The target is ribosome-binding factor A from Desulfovibrionaceae, a bacterial protein that helps the small ribosomal subunit mature. The site spans an exposed strand edge and the helices and loops around it.

Target sequence: MKTSTSRRSVKMGDQIMREIATMLIEEIGDPRLEMVSISGVRMNKDNKIAEVMFTMAGDKEKIAAAVKALDKAKGYMRSKLSKRIRVRQIPELRFVHDNFLEEMVYGSSTERDMSDS

The starting design is a 74-residue minibinder that meets this site with two helices and a strand.

Starting sequence: QSAAEELAEAERILEALIEANSQRARESLERDEGFLFVFRPPEGEPEERDRMLAIILGLVRERNREREARARRQ

Co-folded model of the target and the binder:
């Protein structure tokens, strides 16, 4: 879509998702984030806000701890993004837990328990 | 459930996630909520695929342990 989505906007959101995912795998040693992965990034229309959605295994306490760890790492991540992505301004990062995968897993167990037909 | 069956289920869930993510991205656009960039097929990034698969496998195993524990209490 040429006028409402530029190639730079599409490239930026994809790059942010990939770079954060890589940092979680290779650079961040915080044990609260060990089993955290990025499930998606939502960019607003002017690319000033990146809502970074993450998934993990764990109870509500572990998820809350992960949010705190991500929020504390936010400045580090933006600094690394500014060095790895050639854009004028790195967006504000907002971390949100995405429970979509957990719903698939528990719904998938329901499907597994169904009788064969 | 055997470890092989848990891994096969985790792989099925990963493929379902990738498929469902196209719908999630489409719905975000239709609602004028911005562009949603989602976990995509891992052709160039096997480490990301492997990490997501490990998380899914962990969720499957945790669900199974919860079911076994619940069954014992009954």
């Amino acid at each position: 879509m040429k006028t409402s989505t530029s190639r730079r906007s599409v490239k930026m959101g994809d790059q942010i998702m990939r770079e954060i995912a890589t940092m979680l795998i290779e650079e961040i040693g915080d044990p609260r984030l060990e089993m955290v992965s990025i499930s998606g990034v939502r960019m607003n229309k002017d690319n000033k806000i990146a809502e970074v959605m993450f998934t993990m295994a764990g109870d509500k306490e572990k998820i809350a701890a992960a949010v705190k760890a991500l929020d504390k790492a936010k400045g580090y991540m933006r600094s690394k993004l500014s060095k790895r992505i050639r854009v004028r301004q790195i967006p504000e990062l907002r971390f949100v837990h995405d429970n979509f995968l957990e719903e698939m897993v528990y719904g998938s167990s329901t499907e597994r328990d169904m009788s064969d037909s | 459930q055997s470890a092989a069956e848990e891994l096969a289920e985790a792989e099925r869930i990963l493929e379902a996630l990738i498929e469902a993510n196209s719908q999630r991205a489409r719905e975000s656009l239709e609602r004028d909520e911005g562009f949603l960039f989602v976990f995509r097929p891992p052709e160039g990034e096997p480490e990301e695929r492997d990490r997501m698969l490990a998380i899914i496998l962990g969720l499957v195993r945790e669900r199974n342990r919860e079911r076994e524990a619940r069954a014992r209490r009954q």

Every structure and binding effect here is inferred by computation, and none is measured. Each mutant is made from the incumbent, the best binder so far, and compared with it.

## Positions 51 and 66

What should we expect from arginine 51 to valine with glutamate 66 to aspartate?

Prediction: Little effect on binding, so the incumbent stays. Valine gives up Arg51's packing on target Ile25 and its hydrogen bonds to the target backbone, while Asp66 keeps the bond to target Tyr106. The contacts do not explain why this costs so little.

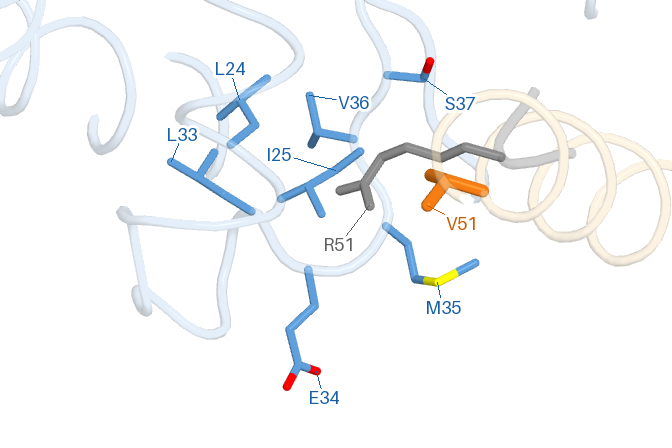
Arginine 51 to valine, with the old side chain gray, the new one orange, and target residues including Ile25 and Val36 blue. These views use one predicted model apiece and draw its polar contacts as dashes; the text follows the consensus of the predictions, so the two can differ.

## Positions 47 and 59

What happens if we take glutamate 47 to lysine and leucine 59 to isoleucine?

Prediction: Binding is roughly unchanged, and neither is kept. Lys47 gains a salt bridge to target Glu26, while Ile59 keeps leucine's contacts and adds target Met56. Exposed salt bridges often earn little, because water competes for both charges.

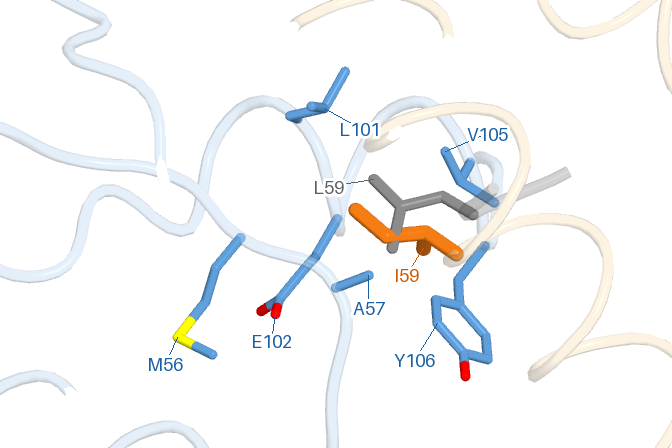
Leucine 59 to isoleucine beside target Met56, Leu101 and Val105.

## Positions 40 and 67

Would arginine 40 to isoleucine with arginine 67 to alanine be a gain or a loss?

Prediction: A large loss, and the pair is rejected. Arg40 lies near the like-charged target Arg18, and Arg67 only grazes target Ser109. The mutant cannot be placed reliably, and those old contacts do not explain why.

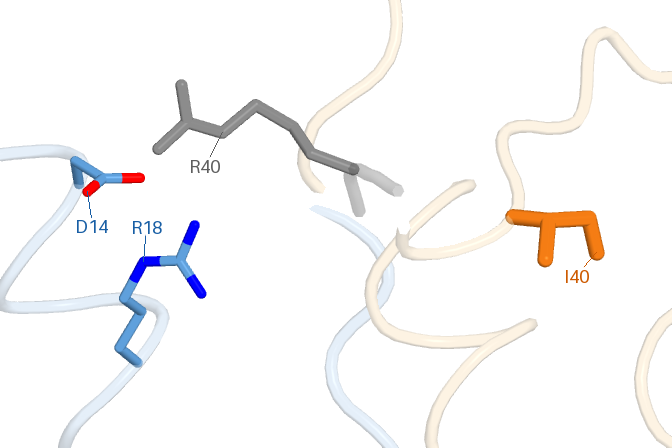
Arginine 40 to isoleucine, overlaid on the incumbent's pose near target Asp14 and Arg18.

## Positions 17 and 55

How would binding shift with leucine 17 to phenylalanine and isoleucine 55 to threonine?

Prediction: It would probably strengthen, and both carry forward. Phe17 keeps target Phe100 and Met104 and also reaches Ser39 and Leu101. Where isoleucine only packs, the binder's Thr55 hydrogen-bonds to target Ser37 and the Met35 backbone. Fuller hydrophobic packing, satisfied polar groups or both could be responsible.

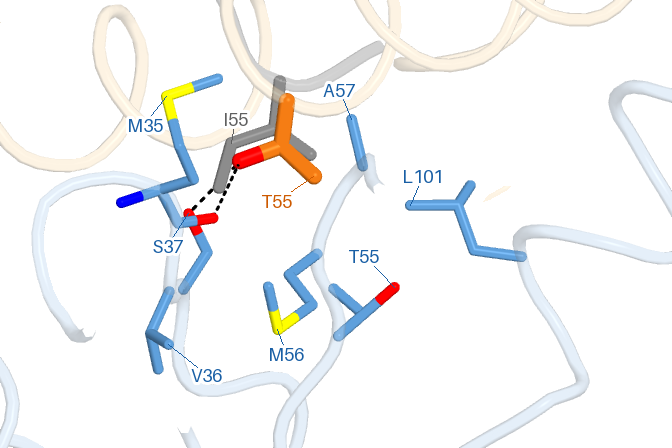
Isoleucine 55 to threonine beside target Met35, Ser37 and Met56.

## Positions 34 and 56

Do glycine 34 to serine and isoleucine 56 to glutamine reinforce the interaction?

Prediction: Yes, it is likely reinforced, giving a new incumbent. Ser34, like glycine, only brushes the target, and Gln56 still rests on target Leu101. Elsewhere, binder Asn21 gains a hydrogen bond to the target's Ser39 backbone, and binder Phe35 trades a backbone bond for packing on target Arg42 and Met43. The benefit may therefore be indirect.

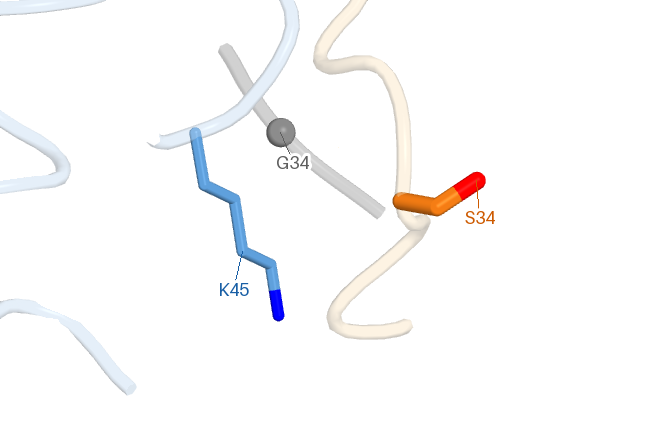
Glycine 34 to serine near target Lys45, with the old binder overlaid on the new pose.

## Positions 13 and 39

Before we order isoleucine 13 to aspartate with phenylalanine 39 to valine, does the pair hurt binding?

Prediction: Yes, binding suffers severely, and the incumbent stands. Ile13 lies against target Val105, and Phe39 against target Met17 and Ser39; the mutant has no dependable pose. A charge beside a hydrophobic patch or the missing ring could be to blame.

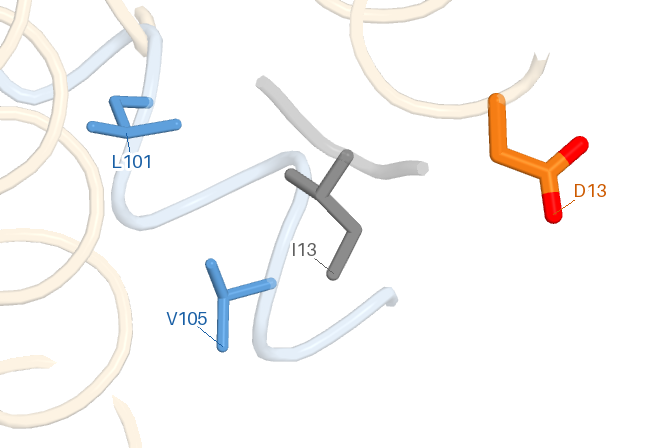
Isoleucine 13 to aspartate, overlaid on the incumbent's pose near target Leu101 and Val105.

## Positions 48 and 56

What is the expected effect of glutamate 48 to isoleucine with glutamine 56 to threonine?

Prediction: Enhanced binding, so both join the incumbent. Each keeps its target partner, Ala21 and Leu101 respectively, and binder Glu45 gains packing on target Arg18. Compact, branched side chains may suit those two nonpolar partners better than long polar ones.

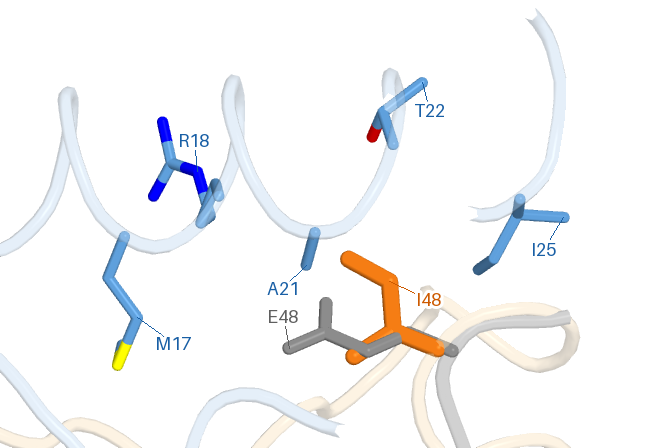
Glutamate 48 to isoleucine beside target Arg18, Ala21 and Ile25.

## Positions 13 and 33

What happens with isoleucine 13 to threonine and glutamate 33 to arginine?

Prediction: Nothing much, and neither is kept. Thr13 loosens isoleucine's contact with target Val105, while position 33 only skims target Lys45 with either charge. A large hydrophobe at 13 appears dispensable.

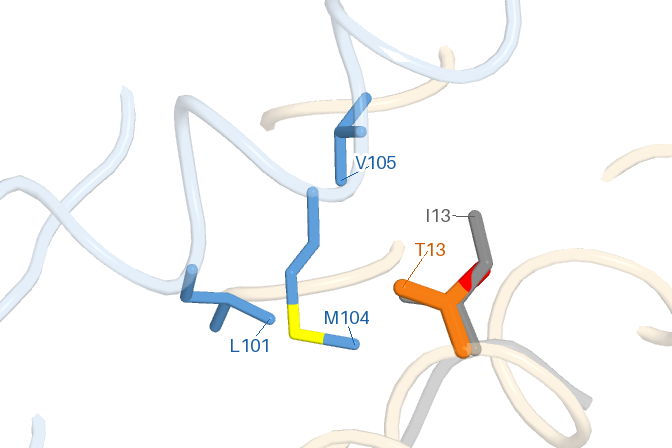
Isoleucine 13 to threonine near target Leu101, Met104 and Val105.

## Positions 17 and 38

Is phenylalanine 17 to threonine with valine 38 to phenylalanine a gain or a loss?

Prediction: A loss, so the incumbent holds. Thr17 no longer reaches target Met104. Phe38 keeps the backbone bond to target Val41 but exchanges target Asp14 for Ser9 and Met43. Thinner packing at 17 or crowding at 38 may account for it.

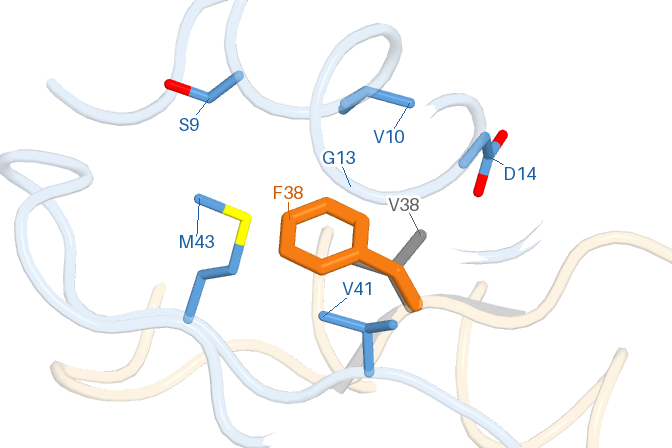
Valine 38 to phenylalanine beside target Val10, Gly13 and Val41.

## Positions 34 and 38

How would binding shift if serine 34 to tryptophan accompanied valine 38 to phenylalanine?

Prediction: It would likely weaken, and both are dropped. Trp34 loses the backbone hydrogen bond that Ser34 now makes with target Lys45. Phe38 again leaves target Asp14, which also loses its salt bridge to binder Arg40. Two losses cast suspicion on Phe38, though neither isolates it.

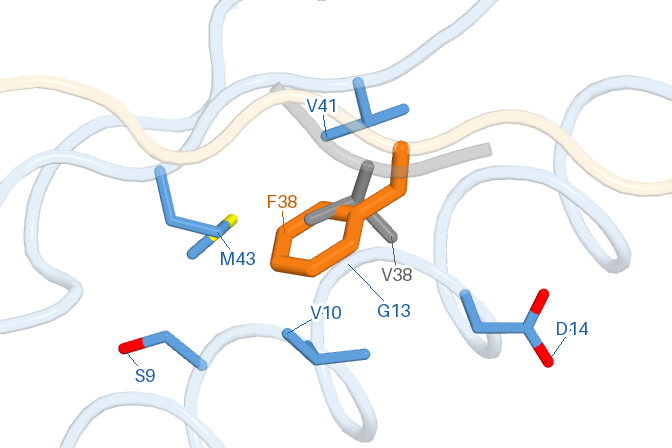
Valine 38 to phenylalanine near target Ser9, Gly13 and Asp14.

## Positions 21 and 35

Is the interaction reinforced by asparagine 21 to leucine and phenylalanine 35 to tryptophan?

Prediction: No, it is likely left as is, and so is the incumbent. Leu21 replaces a hydrogen bond to target Ser39 with packing. Trp35 covers the same target residues as phenylalanine, so the larger ring apparently adds little.

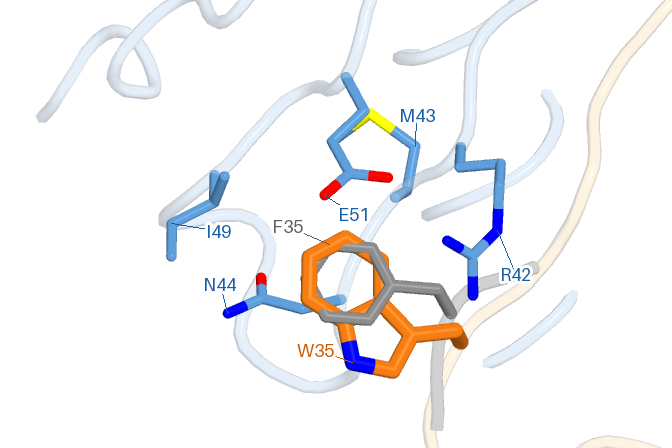
Phenylalanine 35 to tryptophan beside target Arg42, Asn44 and Ile49.

## Positions 13 and 51

Do isoleucine 13 to phenylalanine and arginine 51 to threonine hurt binding?

Prediction: No, the pair is essentially neutral, and it is not adopted. Phe13 extends from target Val105 to Met104 and Ser108. Thr51 retains packing on target Ile25 and Ser37 without arginine's bonds to the backbone, which again seem optional.

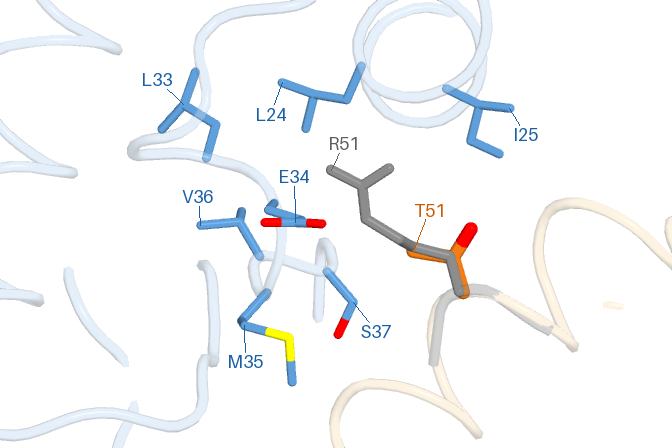
Arginine 51 to threonine near target Ile25, Glu34 and Ser37.

## Positions 59 and 62

What should we expect from leucine 59 to phenylalanine with glutamate 62 to aspartate?

Prediction: No appreciable effect, so the incumbent remains. Phe59 adds target Met56 to leucine's contacts. The shorter Asp62 loses packing on target Gly58 but still bonds to its backbone. Position 59 seems to accept several hydrophobic shapes.

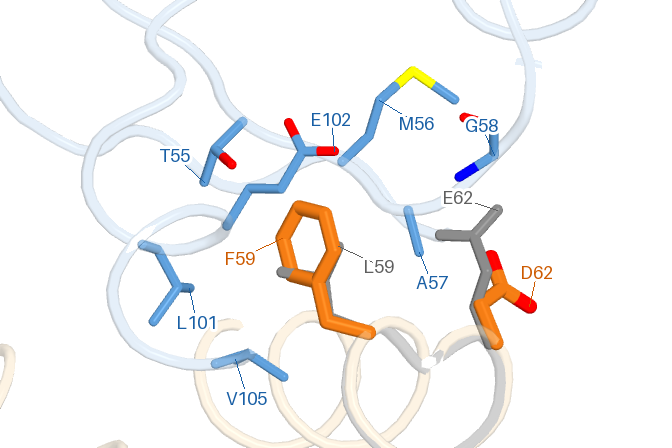
Leucine 59 to phenylalanine and glutamate 62 to aspartate near target Met56, Gly58 and Leu101.

## Positions 29 and 34

What happens if we take leucine 29 to histidine and serine 34 to alanine?

Prediction: Binding gets weaker, and neither is kept. His29 loses leucine's contact with target Lys2, and Ala34 swaps the backbone bond to target Lys45 for packing on Arg42. Binder Phe35 also loses packing along the target strand, which may contribute.

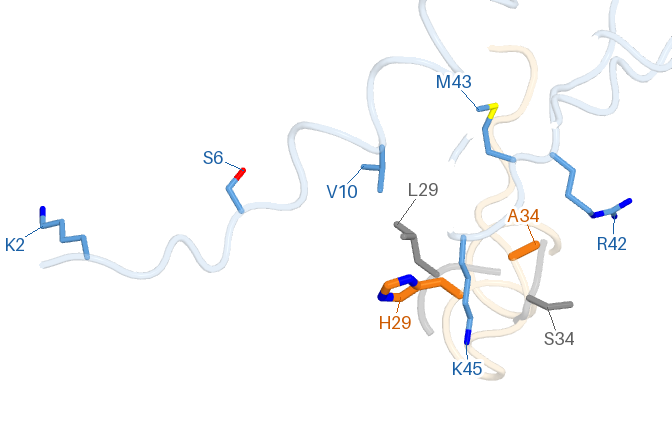
Leucine 29 to histidine and serine 34 to alanine near target Lys2, Arg42 and Lys45.

## Positions 21 and 34

Would asparagine 21 to arginine with serine 34 to glycine be a gain or a loss?

Prediction: Neither, and the incumbent stays. The bonds to target Ser39 and Lys45 disappear, while Arg21 takes over binder Arg24's salt bridge to target Asp98 and its packing on Phe100. One arginine seems to substitute for the other.

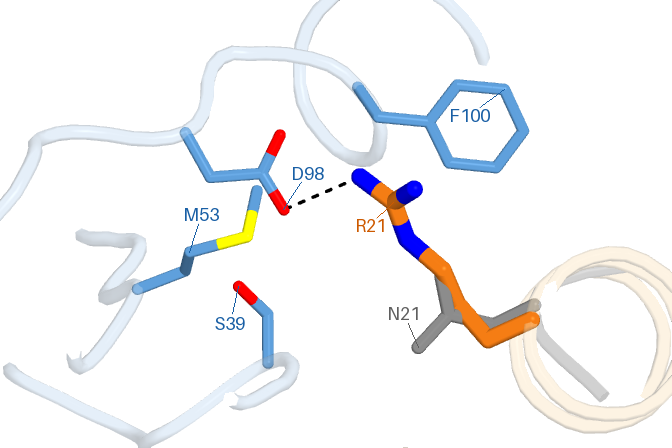
Asparagine 21 to arginine beside target Ser39, Asp98 and Phe100.

## Positions 36 and 47

How would binding respond to leucine 36 to isoleucine and glutamate 47 to arginine?

Prediction: It would probably not shift, so neither carries forward. Ile36 preserves the packing on target Ser6 and the backbone bond to target Met43. Arg47 turns a like-charge encounter with target Glu26 into a salt bridge, again without evident reward.

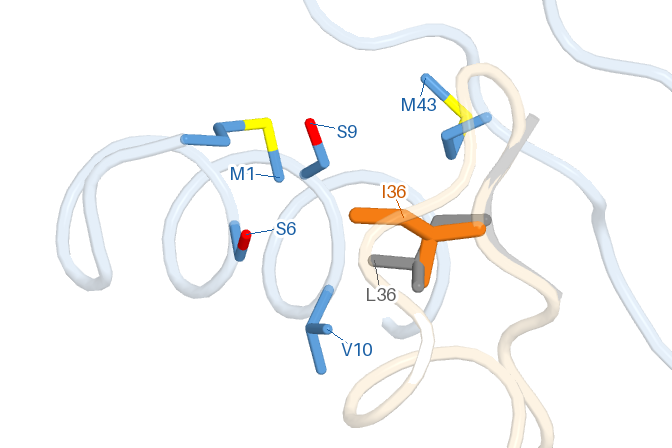
Leucine 36 to isoleucine beside target Ser6, Val10 and Met43.

## Positions 24 and 34

Do arginine 24 to methionine and serine 34 to alanine reinforce the interaction?

Prediction: No, it likely stays about level, and the incumbent holds. Met24 leaves target Asp98 and Phe100 for Arg112 and Met114, while Ala34 loses the bond to target Lys45. The new packing may offset those losses.

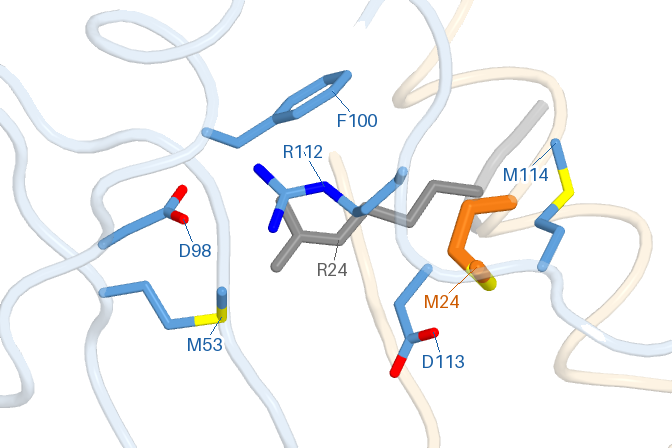
Arginine 24 to methionine near target Asp98, Phe100, Arg112 and Met114.

## Positions 34 and 66

Would serine 34 to glycine with glutamate 66 to arginine hurt binding?

Prediction: Yes, binding suffers, and both are rejected. Arg66 loses glutamate's hydrogen bond to target Tyr106 and sits near the like-charged target Arg112. Gly34 loses the bond to target Lys45, and binder Phe35 sheds strand packing. Since glycine is tolerated alongside Arg21, Arg66 or the combination is the likelier cause.

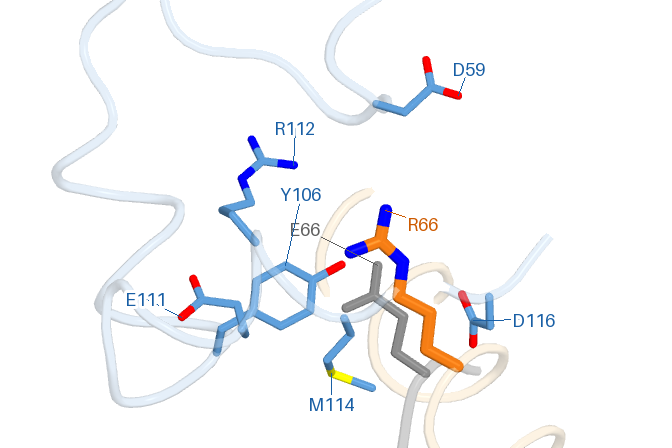
Glutamate 66 to arginine near target Tyr106 and Arg112.

## What this target wants

The best design is the incumbent carrying Phe17, Ser34, Ile48, Thr55 and Thr56, and it is predicted to bind far better than the start.

Final sequence: QSAAEELAEAERILEAFIEANSQRARESLERDESFLFVFRPPEGEPEIRDRMLATTLGLVRERNREREARARRQ

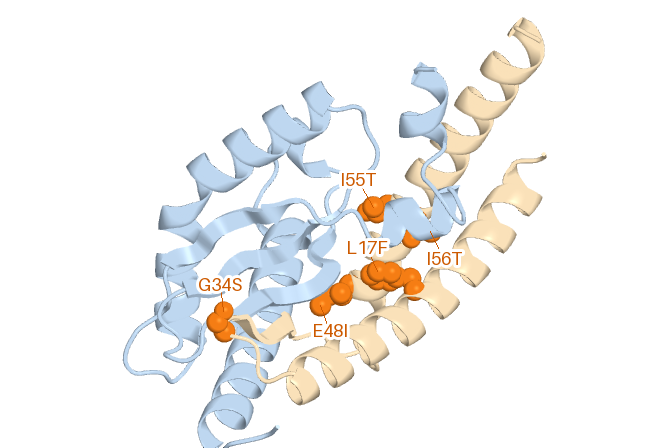
The final complex, with the target pale blue, the binder pale orange, and side chains that differ from the start as orange spheres.

The predictions favor a binder strand whose backbone at 36 and 38 pairs with target Met43 and Val41, with an aromatic ring at 35 and compact valine at 38. They also favor hydrophobic cover for target Phe100, Leu101, Met104 and Val105, supplied by binder Phe17 and by leucine, isoleucine or phenylalanine at 59.

Along the binder's second helix, the preferred pattern is nonpolar Ile48 against target Ala21, a hydroxyl at 55 for target Ser37, compact Thr56 against target Leu101, and an acid at 66 for target Tyr106. Serine is favored at binder position 34, though sometimes replaceable. Positions 21, 24, 47 and 51 appear tolerant.

Because the mutations come in pairs, individual blame is uncertain. The predictions weigh most heavily against removing the binder's Arg40 and Arg67 together, and against combining a charge at 13 with loss of the Phe39 ring. They also suggest avoiding bulk at 38, histidine at 29 and a positive charge at 66.